# Variants of a minibinder against a Bacillales cupin domain-containing protein

The target was a cupin domain-containing protein from Bacillales, with the sequence: MLEESHDGQGFLRKVRAYQSNDFSTNIDFIDYIEVPPGVTIGHHQHANNEEIYFIVEGTGQMGIEDRVLTVESGNVIVNPVYGSHSLINTSQAVMKVFIFQVSK

The starting design was a 74-residue minibinder: SYKEYGLSQEGVQLFVSIIKQIGEKDPANRKNAEEFFKKLDKAKTFDQQVEAIALFLFALMKVVEKKYFMSSNQ

In silico complex, binder last:
């Protein structure tokens, strides 16, 4: 499934692997995404929810609040409630990421 | 290999709950969830707990790729 992210550039593949009715807790969704080289997930401010990124494969840069992190395979990054974040695949390979959204 | 930014003990507990529910609801991940709980039971540090989560998520990616993206390699 090909989607453009929030205010990002390019297209990425996204699958909603699980959604809220799969859980007995406050999990909104678990998305798996594949981000081609140079594609971004746009800078976006969240409401009363957290988003947790797990980098399965690849390397890139992630903006979280006022910080820029270099991220790589095995990294877990928490974007807190009412926070903002962005991701860019700075590599030459597809970046593979899980995104977990949890409402408060 | 792994590093975490902002993950708390509450966040680890959330992942434990997520993984338990996935293992119970999704047969393709039952063995992966069982392996996670074996590693979690042996974990002595927070970093080892996070490593166990990361290993489960690597395994989950393979299941998701097979389920949703395999048609490009078949």
């Amino acid at each position: 499934m090909l989607e453009e992210s929030h205010d990002g550039q390019g297209f990425l593949r996204k699958v909603r692997a699980y959604q809220s009715n799969d859980f007995s807790t406050n999990i909104d969704f678990i998305d798996y995404i594949e981000v081609p080289p140079g594609v971004t997930i746009g800078h976006h401010q969240h409401a009363n929810n957290e988003e947790i990124y797990f980098i399965v494969e690849g390397t890139g840069q992630m903006g979280i609040e006022d910080r820029v992190l270099t991220v790589e395979s095995g990294n877990v990054i928490v974007n807190p409630v009412y926070g903002s974040h962005s991701l860019i695949n700075t590599s030459q390979a597809v970046m593979k990421v899980f995104i977990f959204q949890v409402s408060k | 290999s792994y590093k975490e930014y902002g993950l708390s003990q509450e966040g680890v507990q959330l992942f434990v709950s997520i993984i338990k529910q996935i293992g119970e609801k999704d047969p393709a991940n039952r063995k992966n969830a069982e392996e996670f709980f074996k590693k979690l039971d042996k974990a002595k540090t927070f970093d080892q707990q996070v490593e166990a989560i990361a290993l489960f998520l690597f395994a989950l990616m393979k299941v998701v790729e097979k389920k949703y993206f395999m048609s490009s390699n078949q």

All structures and changes in binding described here were predicted by computer, and none was measured experimentally.

## The N-terminal loop and the helical face

The first candidate combined K3Y and L14A. Binder Lys3 had formed a backbone hydrogen bond with target Val76, while Leu14, in helix 1, lay against target Ile27 and Val102. The pair was computed to be neutral, so the starting design remained the parent, the design on which further swaps were made. Tyr3 kept the backbone bond and reached target Gly74, whereas Ala14 had no lasting contact. Either the leucine contributed little or gains elsewhere offset its loss.

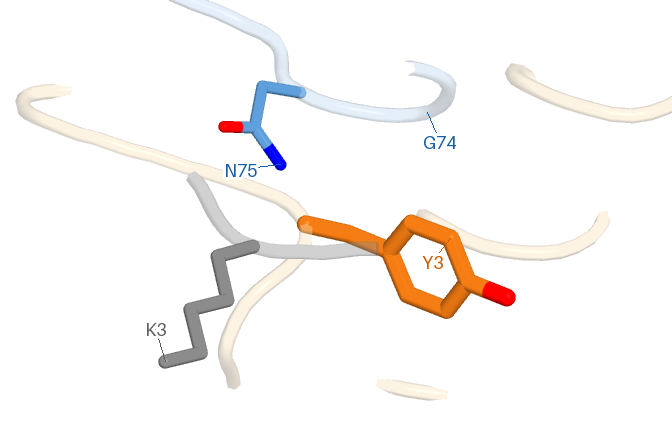
K3Y beside target Gly74 and Asn75, with the old side chain in gray, the new one in orange and target residues in blue. These views use one predicted model apiece and draw its polar contacts as dashes; the text counts only contacts that most of the models share.

F15V and L60G changed two residues facing the target's strands: Phe15 in helix 1 had touched target Ile52 and Phe100, and Leu60 in helix 3 had touched target Tyr18 and Phe98. This candidate was far inferior by the score and could not be placed reliably on the target. Loss of hydrophobic bulk was a likely cause, and glycine may have loosened the helix, but the two effects could not be separated.

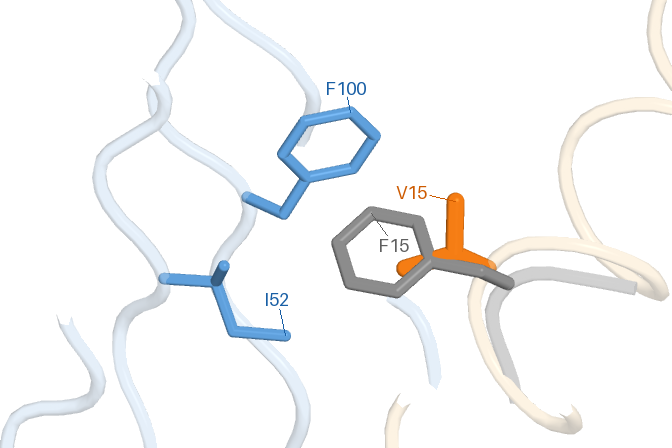
The F15V site with target Ile52 and Phe100.

F15W alone enlarged the ring that had rested on target Ile52 and Phe100. The swap was expected to reduce affinity. Trp15 retained the contact with Phe100 but not with Ile52, suggesting that an indole fitted this site less well than a phenyl ring.

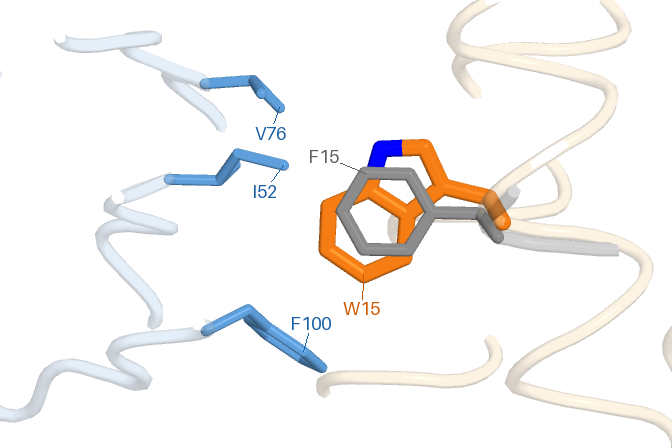
F15W among target Ile52, Val76 and Phe100.

## The terminal loops and the target's aromatic patch

In the C-terminal loop, F69G was paired with N73H. Phe69 had covered target Arg13, Val15, Tyr32 and Glu34, while Asn73 had no regular partner. The candidate was superior by the score and became the parent. Gly69 only grazed Arg13 and His73 stayed free, but binder Met70 now lay on target Val15, Tyr32 and Glu34. A flexible glycine may have let the loop bring its neighboring methionine onto the vacated surface, although neither swap was tested alone.

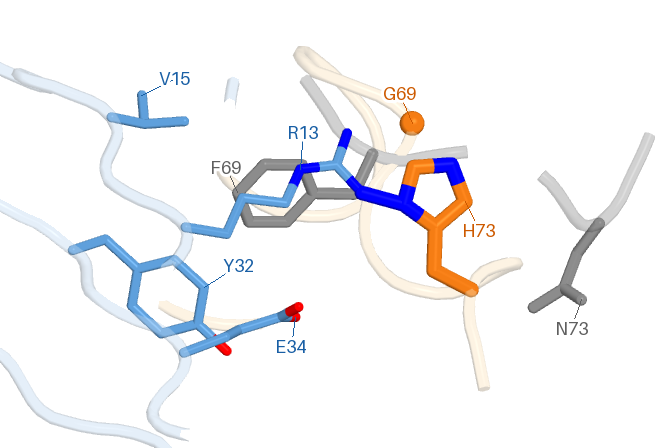
F69G and N73H, shown with target Arg13, Val15, Tyr32 and Glu34.

Y5S removed a ring from the N-terminal loop, where Tyr5 had contacted target Leu69, Asn75 and Ile77 and made backbone hydrogen bonds with target Val76 and Val78. Expected affinity was essentially unchanged, and the parent was kept. Ser5 merely brushed Val76 and Ile77, and binder Lys3 and Leu7 also lost contacts. These losses did not explain the neutral result, unless this stretch of strand pairing added little.

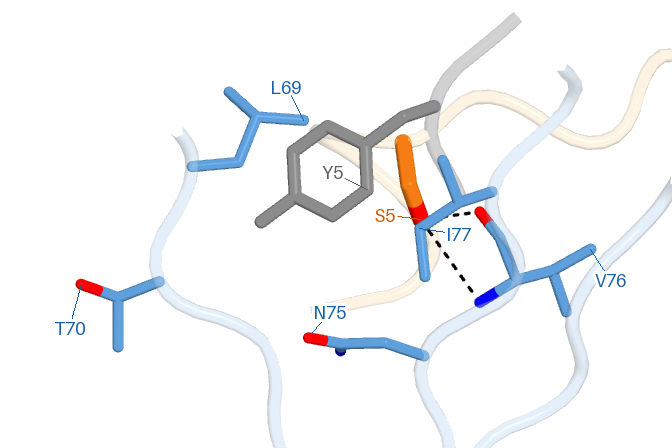
Y5S near target Leu69, Asn75, Val76 and Ile77.

The next candidate carried only L60M, at the helix 3 leucine lying against target Tyr18 and Phe98. It was level with the parent by the score and was not retained. Met60 touched only Phe98, while binder Asp26 settled against Tyr18 and several helix 1 contacts shifted. A flexible nonpolar side chain of similar size was apparently an adequate substitute.

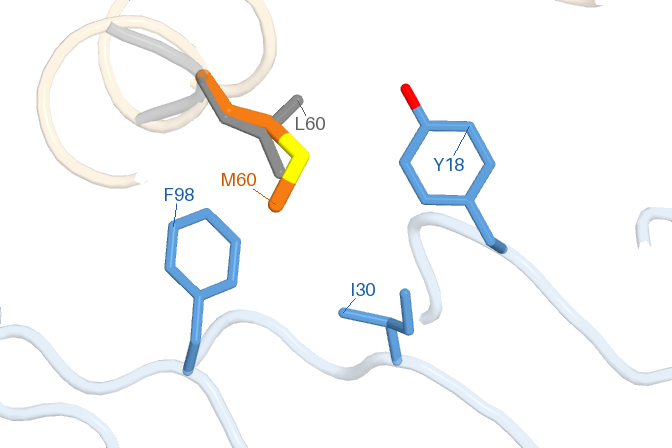
L60M with target Tyr18, Ile30 and Phe98.

E4A and S71Q altered both terminal loops. Glu4 had made glancing contact with target Val76, and Ser71 had no persistent contact. Together the swaps were computed to be favorable, and both were carried forward. The new residues engaged the target no more than the old ones, and binder Lys25 ceased to rest on target Asp22, so the contacts offered no explanation for the gain.

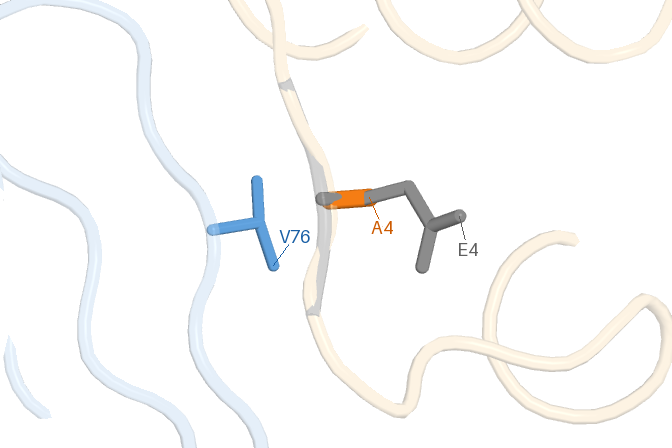
E4A next to target Val76.

F15W was then combined with L60K, replacing the phenylalanine on target Ile52 and Phe100 and the leucine on target Tyr18 and Phe98. The combination was expected to reduce affinity greatly, and no dependable binding mode emerged. Because F15W alone had cost less in an earlier parent, the lysine probably added to the damage by bringing a charge onto an aromatic surface.

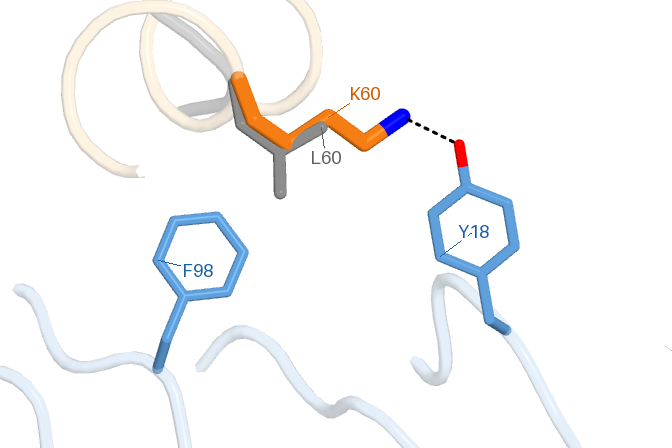
The L60K site with target Tyr18 and Phe98.

Y2N and L7V both fell in the N-terminal loop, where Tyr2 had skimmed target Gly74 and Leu7 had spanned target Val76 and Val78. By the score, this candidate was inferior to the parent. Asn2 sat more closely on Gly74, but Val7 reached only Val76, and among other shifts binder Ile18 left target Phe23. The shorter reach of valine was a plausible cause, though a role for Y2N could not be excluded.

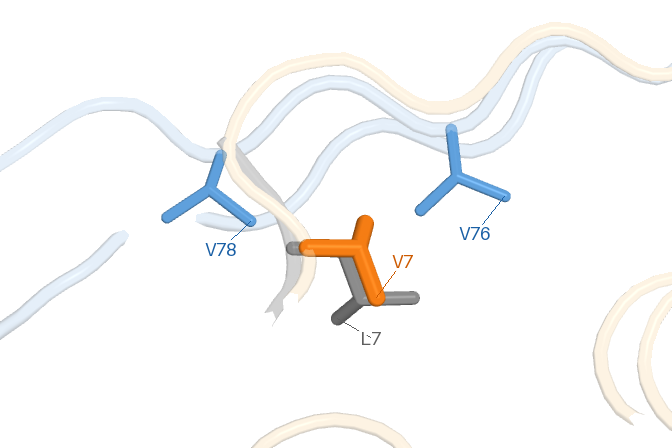
L7V beside target Val76 and Val78.

## The flanks of the helical face and the tail

D26K and F58D were introduced together. Asp26, in the loop after helix 1, had hydrogen-bonded to target Tyr18, and Phe58 in helix 3 had lain over target Phe54 and Val56. The pair was computed to be unfavorable. Lys26 found no stable partner, and Asp58 touched only Val56. The penalty could have come from the lost hydrogen bond, from a carboxylate on a nonpolar surface, or from both.

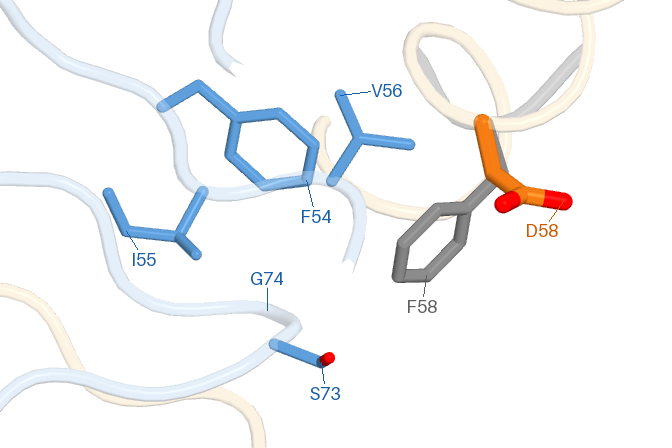
F58D near target Phe54, Val56 and Gly74.

Q74D placed an acidic side chain at the binder's C-terminus, where glutamine had made no sustained contact. No real change in affinity was expected, and the parent stood. Asp74 likewise stayed clear of the target, consistent with a position exposed to solvent.

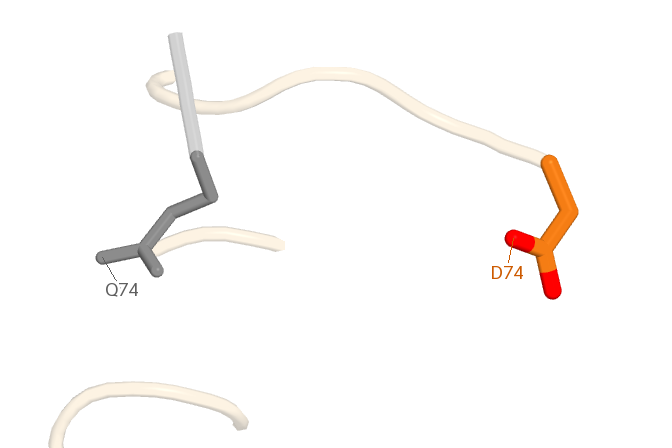
Q74D, with the old binder laid onto the new pose and no target residue near enough to draw.

F58S, made alone, removed the ring that covered target Phe54 and Val56. The swap was computed to be neutral and was not adopted. Ser58 scarcely reached either residue, while binder Met61 gained a contact with target Lys96. The ring therefore seemed dispensable, which pointed to the charge of Asp58 or to D26K as the source of the earlier penalty.

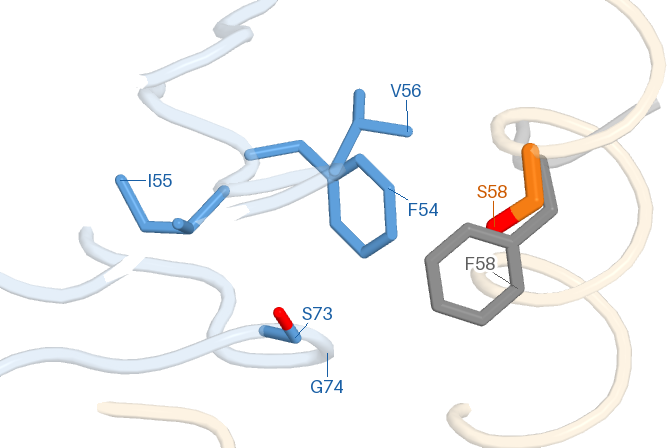
F58S near target Phe54, Val56 and Gly74.

## The surfaces around target Tyr18, Asn75 and Tyr32

L60Y was paired with M70H. Leu60 had contacted target Tyr18 and Phe98, and Met70 had stretched across target Arg13, Val15, Tyr32 and Glu34. The result was computed to be strongly unfavorable. Tyr60 kept both partners, but His70 held none, and the hydrogen bond from binder Asn29 to Tyr18 disappeared. Uncovering the patch beneath Met70 probably mattered, and the larger residue at position 60 may also have disturbed the surroundings of Tyr18.

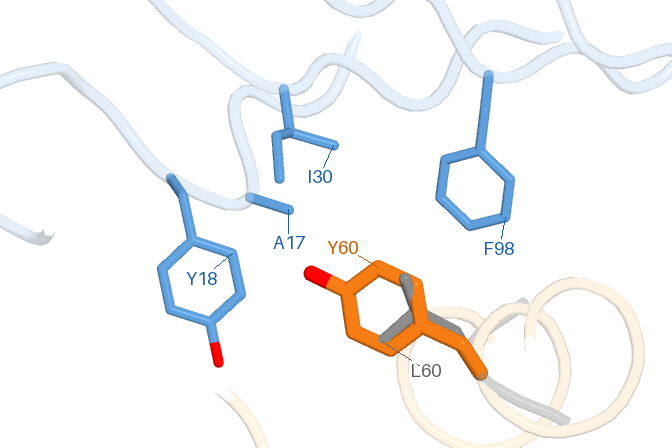
L60Y among target Ala17, Tyr18, Ile30 and Phe98.

Y5F deleted the hydroxyl from the tyrosine lying on target Leu69, Asn75 and Ile77. The score did not distinguish this candidate from the parent, which was kept. Phe5 preserved those contacts and the backbone bonds to target Val76 and Val78. As with serine, the result suggested a tolerant position.

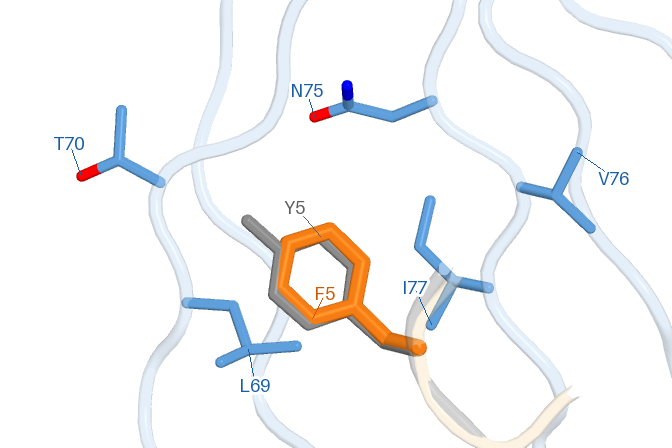
Y5F near target Leu69, Asn75, Val76 and Ile77.

Another candidate joined S1Y with I22E. Ser1 had a backbone hydrogen bond with target Asn75, and Ile22 in helix 1 had nestled against target Tyr18 and Phe23. A large reduction in affinity was expected. Both new residues kept the old partners, but binder Asp26 lost its hydrogen bond to Tyr18. Although not isolated, Glu22 was the likelier cause, since it put a negative charge against aromatic rings and close to Asp26.

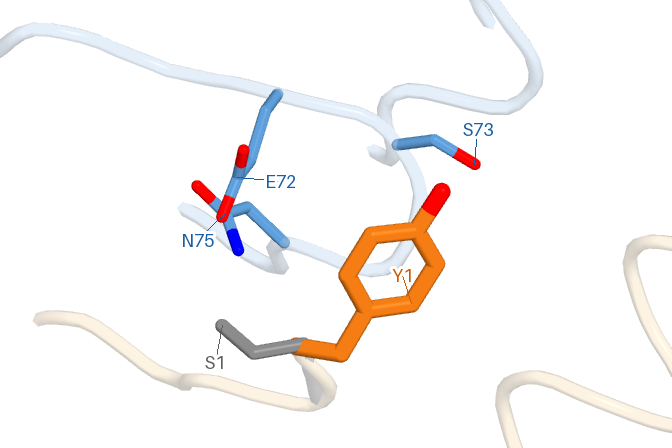
S1Y beside target Glu72, Ser73 and Asn75.

M61A shortened a helix 3 residue that had touched target Tyr32, Val56 and Phe98. This single swap was expected to enhance affinity, and the candidate became the parent. Ala61 kept the same partners with only a methyl group, so the smaller residue may have let the helix sit against the sheet with less crowding.

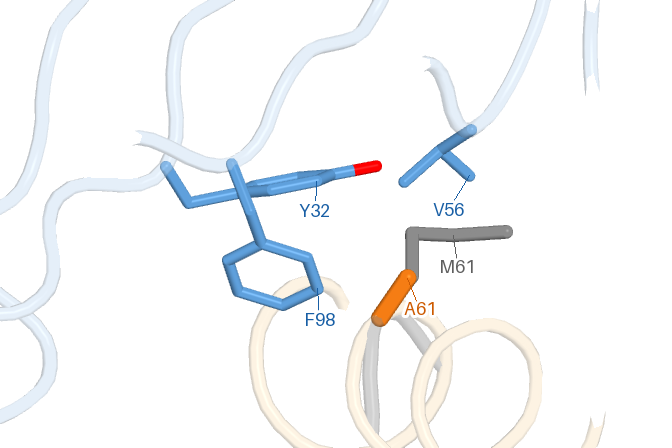
M61A facing target Tyr32, Val56 and Phe98.

V64I and M70F enlarged two nonpolar residues. Val64 in helix 3 had met target Ala17, Tyr32 and Phe98, and Met70 had covered target Arg13, Val15, Tyr32 and Glu34. The candidate was comparable to the parent by the score and did not replace it. Both new side chains reproduced the old contacts, suggesting that the extra bulk was accommodated without benefit.

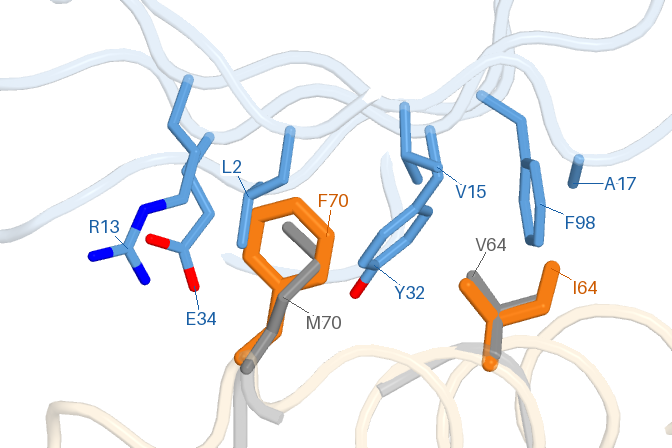
M70F and V64I with target Arg13, Val15, Ala17, Tyr32, Glu34 and Phe98.

## The interface as a whole

The best design carried E4A, M61A, F69G, S71Q and N73H, and was far superior to the starting design by the score, with a confidently predicted interface. Its sequence was: SYKAYGLSQEGVQLFVSIIKQIGEKDPANRKNAEEFFKKLDKAKTFDQQVEAIALFLFALAKVVEKKYGMQSHQ

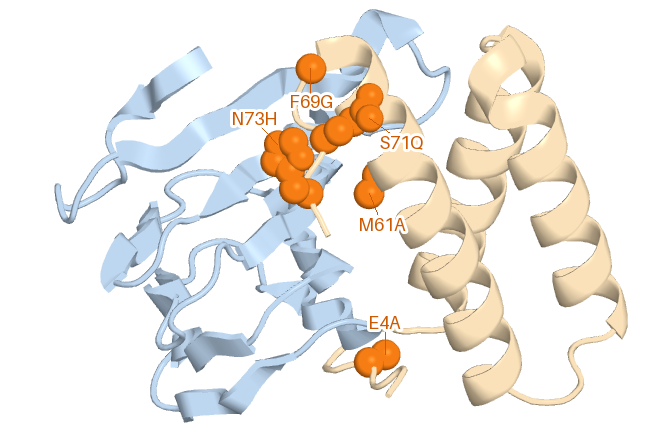
The final complex, with the target in pale blue, the binder in pale orange and side chains that differ from the start as orange spheres.

The predictions favored a nonpolar helical face matched in size to the target's sheet. On the binder, this meant phenylalanine at position 15 against target Ile52 and Phe100, leucine or methionine at 60 against target Phe98, and a small alanine at 61. Paired swaps gave less direct support for isoleucine at 22, for a hydrogen bond from Asp26 to target Tyr18, and for glycine at 69 followed by methionine or phenylalanine at 70 to cover target Val15 and Tyr32.

Binder positions 5, 58 and 74 each tolerated a change of side chain. The predictions disfavored tryptophan at 15, as well as the pairs that put a charge at 22, 58 or 60, shrank 15 and 60 together, shortened Leu7, or combined tyrosine at 60 with histidine at 70.